The target is a metalloendopeptidase from Clupeocephala, a large group of bony fishes. The site of interest is made mostly of loops, with small contributions from strands and a helix.

Target sequence: MTFHLSASSELLMEGDLVVPRTRNALACWNNNCLWKKSSNGKVEVPYTVNSQFSSAAKRKIQNAMATFNRKTCVQFVARSTQRDYISIENRDGCFSSLGRTGGKQVVSLQKNGCVYHGIIQHELNHALGFYHEQTRSDRDQYVKINWNYINPRMTHNFKKQRTNNLNTPYDYSSVMHYGRTAFTVQNGRETITPIPNRRVKIGQRQGLSTTDILRINKLYGC

The binder is a 123-residue nanobody, which starts as: EVQLVESGGGVVQPGGSLRLSCAASGFTISMFSLEWYRQAAGIERELIASIRLSGRRAYVDSVKGRFTISRDNSENTMYLQMNSLRAEDTGLYYCTARPPFGADFGDFGTNYWGQGTLVTVSS

Co-folded model of the target and the binder:
């Protein structure tokens, strides 16, 4: 028997964001949780990719990073000696820390479920300092949260955060937005419903939206 | 059409065994974390067992050592082996499939639930 529920933090990681309760994007008074801009105007984010990933998986990760490199001043670069870096690892699930935490920080891309273009970009965007879209302080103007259908163990995933919205509109198409039935306890019942137009699509994982890119550029002064 | 269908429930004496099956159609379980929930009368559903994408299994204390969750990706089916059943194990048993993170694949990336299968442990 190899099973221990109480000994594993992985059940506590059923969402994708490892966030200490004392930290959020708005608590970065001197930008300590942002990746640092160099004199050439670029923001280099050093990274490693664990050897457990196949060559095909490594190429997918690099292709997902390329959008950031092309469309923003954020540049993912292979780590050499840098103290602060992202370690891309095959752990249990897809998850990331919020922003730069100092030292090594893990972005987990479980190889059997997370190595997809939009999911990789989603987790990398967390590492740049972005919460989920529907936790914006103004989210109640744009979506209705149907609390009765949310798995009781997961209601914390729907709590509003103190966010800097960077003067950008709510983006239903953000790669950071949950889908309509996220954490539902009943098939077909929506936990999140766009308002006033219930038919607006949410939960896409094809890739960074135009607004996602704009927010990266605003946050980092590109 | 996306479905999860539980089977294998029934009436059993205390100390007996049952094997529940949860067959998936319309999606591939290999991309999902899988869970079993139990709902006793008048009580909210409780998570009792999980198996993650990695294959790591976890159980609540009340079923540890008695229940085993497993999956067979080639048959697109997950299982719950229940041994040493007790009267307090009586209830509706639901299987669920959860994507790695909330609704990541459009409409098909959400949590899915079966209809439930009844297990009655009667003395």
């Amino acid at each position: 028997m190899t099973f221990h529920l109480s000994a594993s933090s992985e059940l506590l990681m059923e969402g994708d964001l490892v966030v200490p309760r004392t930290r959020n994007a708005l608590a970065c008074w001197n930008n300590n949780c942002l990746w640092k801009k160099s004199s050439n105007g670029k923001v280099e984010v050093p990274y490693t990719v664990n050897s457990q990933f196949s060559s095909a998986a490594k190429r997918k990760i690099q292709n997902a990073m390329a959008t950031f490199n092309r469309k923003t001043c954020v540049q993912f670069v292979a780590r050499s000696t840098q103290r602060d870096y992202i370690s891309i690892e095959n752990r249990d699930g897809c998850f990331s820390s919020l922003g730069r935490t100092g030292g090594k920080q893990v972005v987990s891309l479980q190889k059997n479920g997370c190595v997809y273009h939009g999911i990789i970009q989603h987790e990398l965007n967390h590492a740049l300092g972005f919460y989920h879209e529907q936790t914006r302080s103004d989210r109640d103007q744009y979506v209705k949260i149907n609390w009765n259908y949310i798995n009781p163990r997961m209601t914390h995933n729907f709590k509003k955060q103190r966010t800097n919205n960077l003067n950008t509109p709510y983006d239903y198409s953000s790669v950071m937005h949950y889908g309509r039935t996220a954490f539902t306890v009943q098939n077909g019942r929506e936990t999140i419903t766009p308002i006033p137009n219930r038919r607006v699509k949410i939960g896409q994982r094809q890739g960074l939206s135009t607004t996602d890119i704009l927010r990266i550029n605003k946050l980092y002064g590109c | 059409e996306v479905q999860l269908v539980e089977s294998g429930g029934g009436v059993v004496q205390p100390g007996g065994s049952l094997r529940l099956s949860c067959a998936a159609s319309g999606f591939t379980i290999s991309m999902f974390s899988l869970e079993w929930y139990r709902q006793a009368a008048g009580i909210e559903r409780e998570l009792i067992a999980s198996i993650r994408l990695s294959g790591r299994r976890a159980y609540v204390d009340s079923v540890k050592g008695r229940f085993t969750i497993s999956r067979d990706n080639s048959e697109n089916t997950m299982y719950l082996q229940m041994n040493s059943l007790r009267a307090e194990d009586t209830g509706l048993y639901y299987c669920t499939a959860r994507p790695p993170f909330g609704a990541d694949f459009g409409d098909f990336g959400t949590n899915y639930w079966g209809q439930g299968t009844l297990v009655t442990v009667s003395s």

All structures and binding effects here are computed predictions, not experimental measurements. Numbering runs sequentially along each chain and follows no antibody scheme.

The first step is Y112->I in the binder's CDR3. The starting design has no reliable pose, so we cannot say what the tyrosine touches. Predicted binding after this mutation is reduced. The variant cannot be placed reliably either, and the start remains the running best.

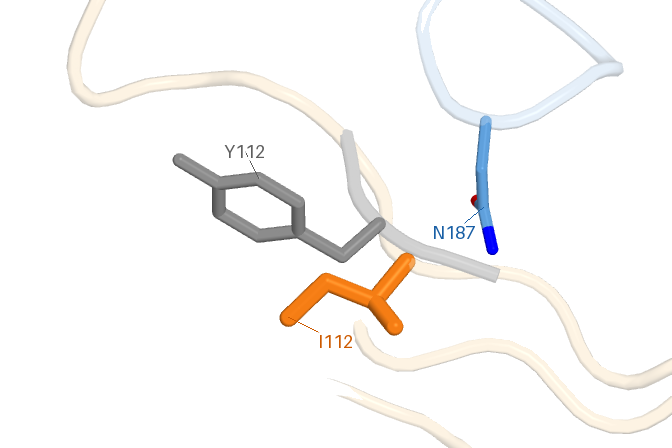
Y112->I near target N187, with the old side chain in gray, the new one in orange and target residues in blue. Throughout, dashed lines are the polar contacts of just the one model drawn; the text follows the consensus of the predictions, so the two can differ.

Next, T110->S removes a methyl group from a CDR3 threonine whose partners are likewise unknown. Modelled binding suffers. The hydroxyl alone seems a poor substitute, though no dependable pose shows why, and threonine stays.

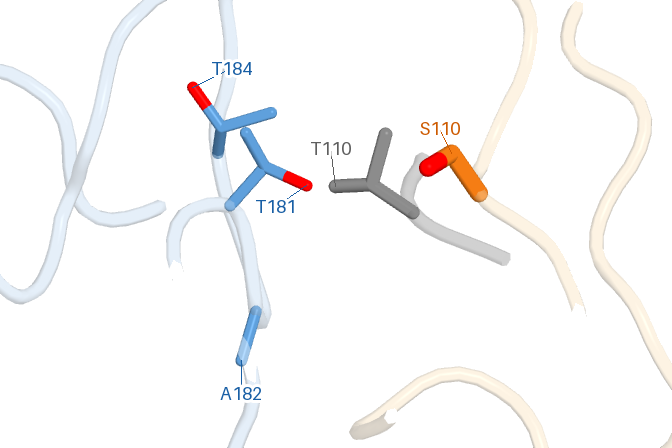
T110->S beside target T181, A182 and T184.

Y112->R returns to the CDR3 tyrosine with a long, positive side chain. The change decreases predicted affinity and leaves the pose unresolved. With both a branched hydrophobe and a cation doing worse, the aromatic ring may be useful here.

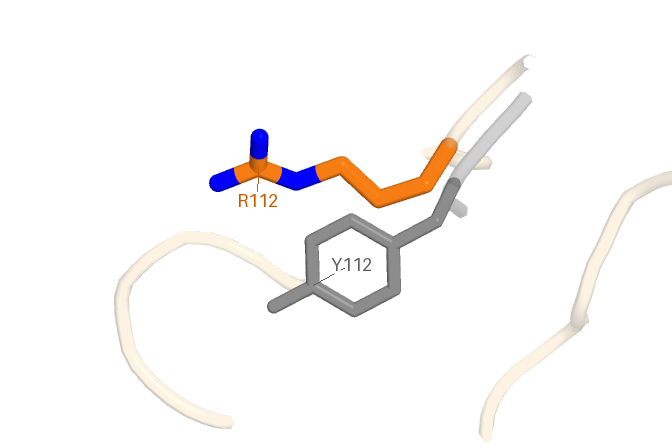
Y112->R, with the old binder laid onto the new pose and no target residue near enough to draw.

In CDR2, L53->K puts a charge in place of a leucine with no assignable contacts. Computed binding comes out weaker. There is still no trustworthy interface to explain it, and the lysine is dropped.

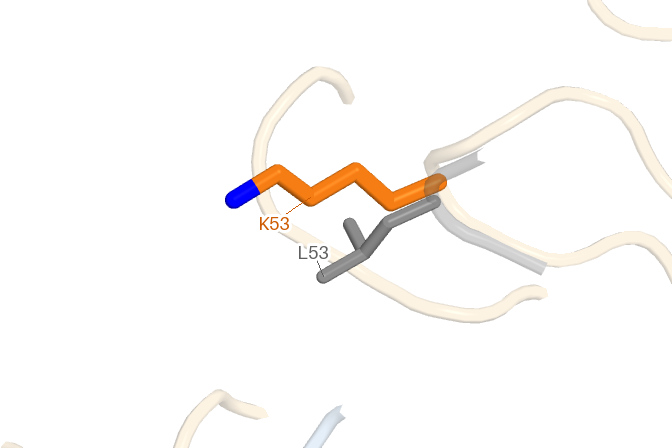
L53->K, with the old binder superposed on the new pose and no target residue in range.

Next door, R52->I trades an arginine, also without known partners, for a branched hydrophobe. Predicted binding suffers. The placement remains uncertain, so lost charge and lost reach are equally plausible causes.

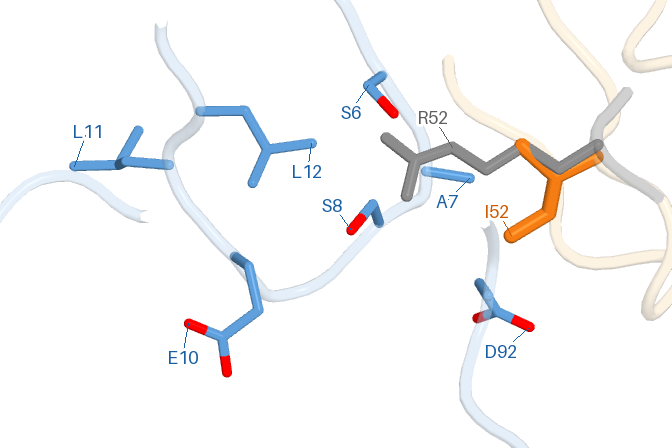
R52->I among target S6, A7, S8, E10, L11, L12 and D92.

M31->R exchanges one long side chain for another in CDR1, where the methionine's contacts are undefined. The change leaves expected affinity about the same. No firm pose emerges, and methionine is retained.

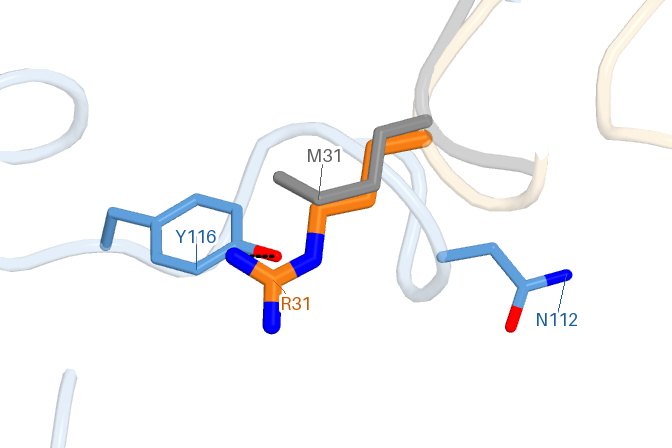
M31->R near target N112 and Y116.

Y59->M replaces a CDR2 ring, again of unknown role, with a flexible thioether. Modelled binding afterwards is essentially unchanged. The complex is no better defined, and the start is still the running best.

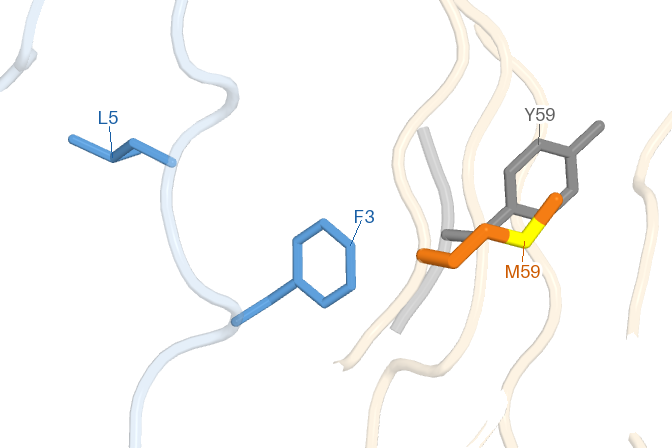
Y59->M beside target F3 and L5.

R52->N revisits the CDR2 arginine with a short, neutral amide. Computed binding weakens, again without a usable pose. Since isoleucine and asparagine both fall short, I suspect that arginine's length or charge matters.

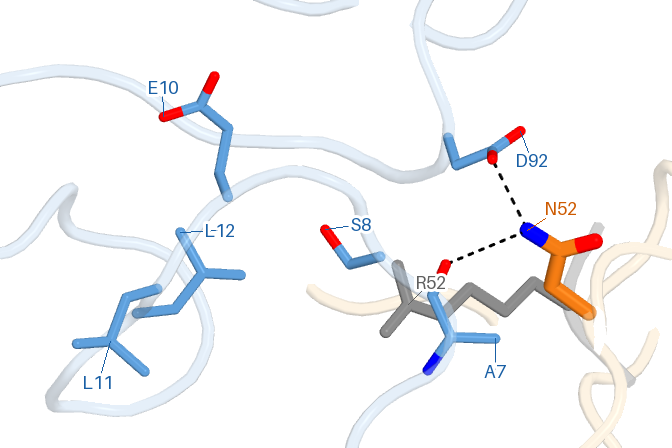
R52->N among target A7, S8, E10, L11, L12 and D92.

L53->S gives the neighbouring leucine position a small hydroxyl side chain. The change greatly increases predicted affinity, and this becomes the running best. The nanobody now has a well-defined pose, in which S53 hydrogen-bonds to target Q110. Serine probably fits a tight, polar spot that accommodates neither leucine nor lysine.

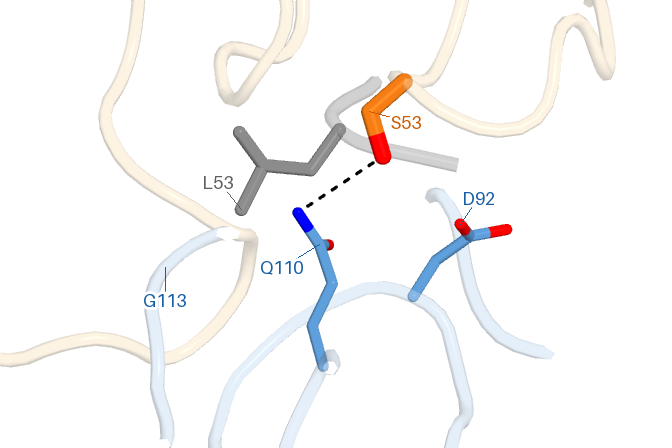
L53->S with target D92, Q110 and G113.

On that background, N111->L alters a CDR3 asparagine that only grazes target T184 and N187. Predicted binding is sharply reduced, and the pose becomes unreliable. The two side chains are similar in size, so the likely problem is a hydrocarbon facing a polar loop where an amide could hydrogen-bond. Asparagine stays.

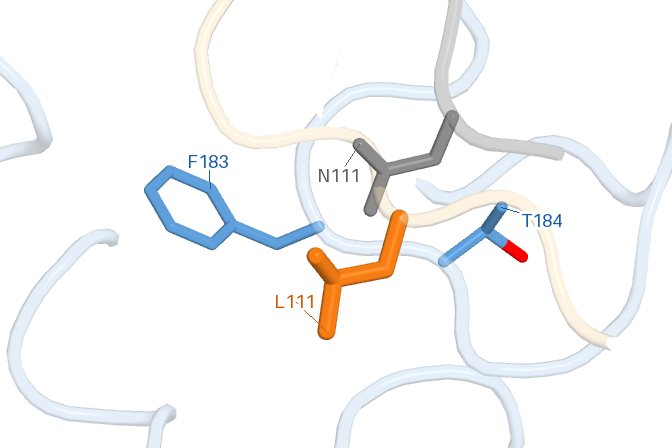
N111->L beside target F183 and T184.

M31->G removes the side chain of the CDR1 methionine, which now lies against target N112 while its backbone hydrogen-bonds to target Q110. Modelled binding improves, and the mutation is carried forward. Glycine keeps the backbone bond but gives up the packing. The pose shifts, and binder R52 loses its hydrogen bond to the backbone of target A7, its contact with target S8 and its salt bridge with target D92. Those losses do not explain a gain. Perhaps glycine lets the loop settle more comfortably than methionine or arginine does, although arginine was tried on a different background.

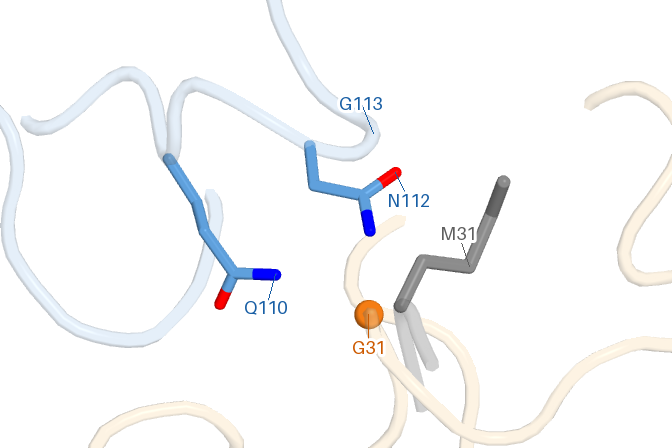
M31->G with target Q110, N112 and G113.

F101->L changes a CDR3 phenylalanine that nestles against target C94, I119, H122 and R205. The change decreases expected affinity. Leucine lies against target G15 and D16 instead. Elsewhere, binder S53 regains a hydrogen bond to target Q110 and binder F108 meets target H122 and H132, while binder E44 leaves target P152. The new contacts apparently cannot make up for the broad aromatic ring, and phenylalanine is kept.

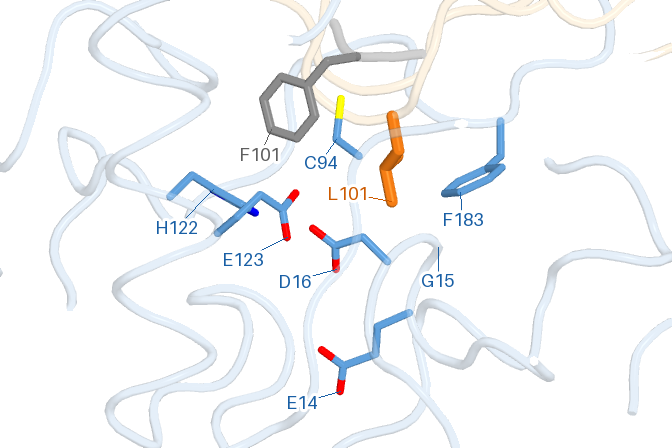
F101->L among target G15, D16, C94, H122 and their neighbours.

S53->I replaces the CDR2 serine, which in the running best only brushes target D92 and Q110. Computed binding is much weaker, with no dependable pose, so serine stays. Leucine, lysine and isoleucine all fare poorly here, and serine's hydrogen bond comes and goes, which suggests that its small size matters more than that bond.

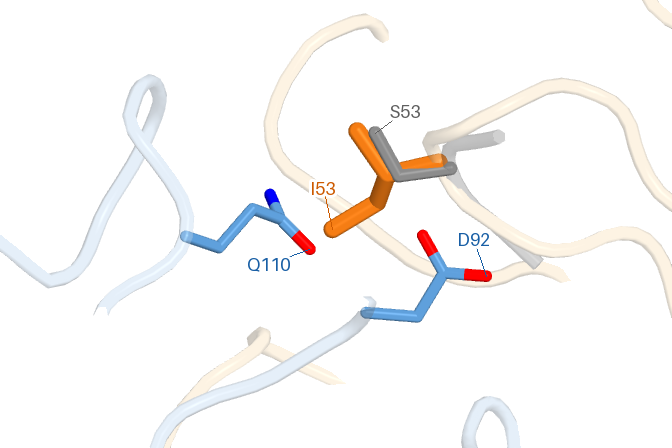
S53->I beside target D92 and Q110.

G109->K adds a long, charged side chain to a CDR3 glycine in slight contact with target A182 and F183. Predicted binding suffers badly, and the nanobody can no longer be placed with confidence. There may be no room for lysine, or the loop may need backbone angles that favor glycine. The running best is unchanged.

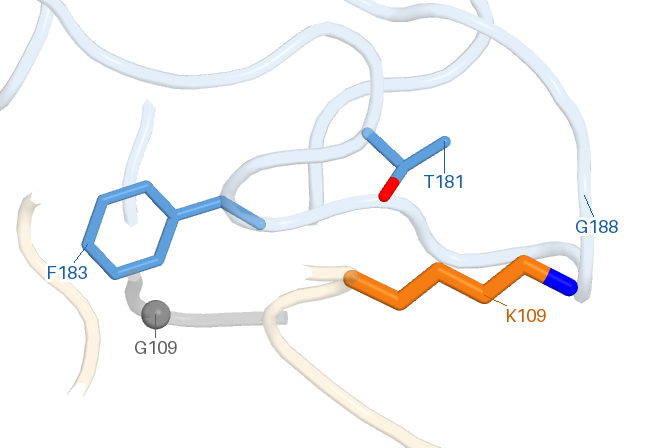
G109->K, with the variant laid onto the earlier design's pose near target T181, F183 and G188.

R98->N shortens and neutralizes an arginine at the base of CDR3 that has no consistent contact with the target. The change increases modelled affinity and joins the running best. Asparagine has no consistent contact either, but the loop's other interactions change. Binder P100 now rests on target G93 and C94, and binder F105 on target R205, while binder F101 lets go of target H122 and R205. I read this as an indirect effect on the shape of CDR3.

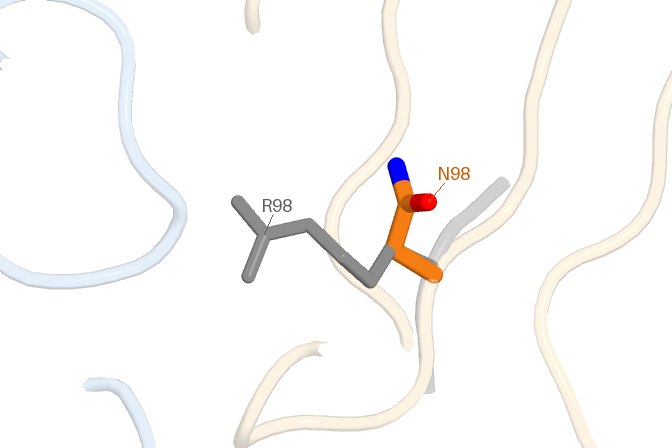
R98->N, with no target residue close enough to draw.

D104->T changes a CDR3 aspartate that sits against target G179, T181 and A182. It makes a backbone-to-backbone hydrogen bond with G179, and also bonds to the backbones of target R180 and T181 and to the T181 side chain. Predicted binding after this mutation is about the same. Threonine replaces that whole network with packing against target Y116, and the contacts that binder P100 and F105 just gained disappear. The contacts do not explain why this costs so little. Aspartate is retained.

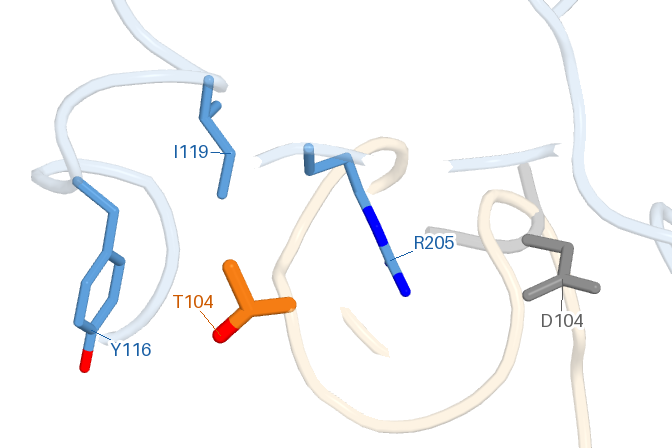
D104->T, with the old binder laid onto the new pose near target Y116, I119 and R205.

The best design overall is M31G/L53S/R98N in shorthand, that is M31->G/L53->S/R98->N, which has a confidently modelled interface and is predicted to bind far better than the start.

Its sequence is: EVQLVESGGGVVQPGGSLRLSCAASGFTISGFSLEWYRQAAGIERELIASIRSSGRRAYVDSVKGRFTISRDNSENTMYLQMNSLRAEDTGLYYCTANPPFGADFGDFGTNYWGQGTLVTVSS

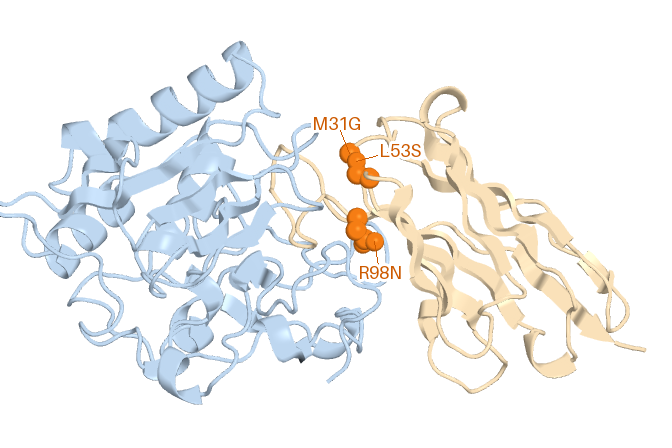
The final complex, with the target in pale blue, the binder in pale orange and side chains that differ from the start as orange spheres.

For this target, the predictions favor an interface carried mainly by CDR3. Binder P100 and F101 cover target C94, A103 meets target Y178 and F183, and the rings of F105 and F108 lie against target R205, with F108 also reaching target Y116 and I119. Binder D104, T110 and N111 hydrogen-bond along the target loop from G179 to T184. The framework extends the interface, with R45 and W113 around target V185, and Y37, E44 and L47 along target N151 to R153. From the other CDRs, the G31 backbone holds target Q110, while R52 and S54 engage target D92.

In the binder, the preferred side chains are a small serine at 53, glycine at 31 and 109, arginine at 52, threonine at 110, asparagine at 98 and 111, and aromatics at 101 and 112. The evidence at 52, 110 and 112 comes from designs without a reliable pose, and position 104 tolerates threonine despite aspartate's many contacts. Above all, the predictions argue against bulk at 53 or 109 and leucine at 111, where residues that scarcely touch the target when mutated prove the most costly to replace.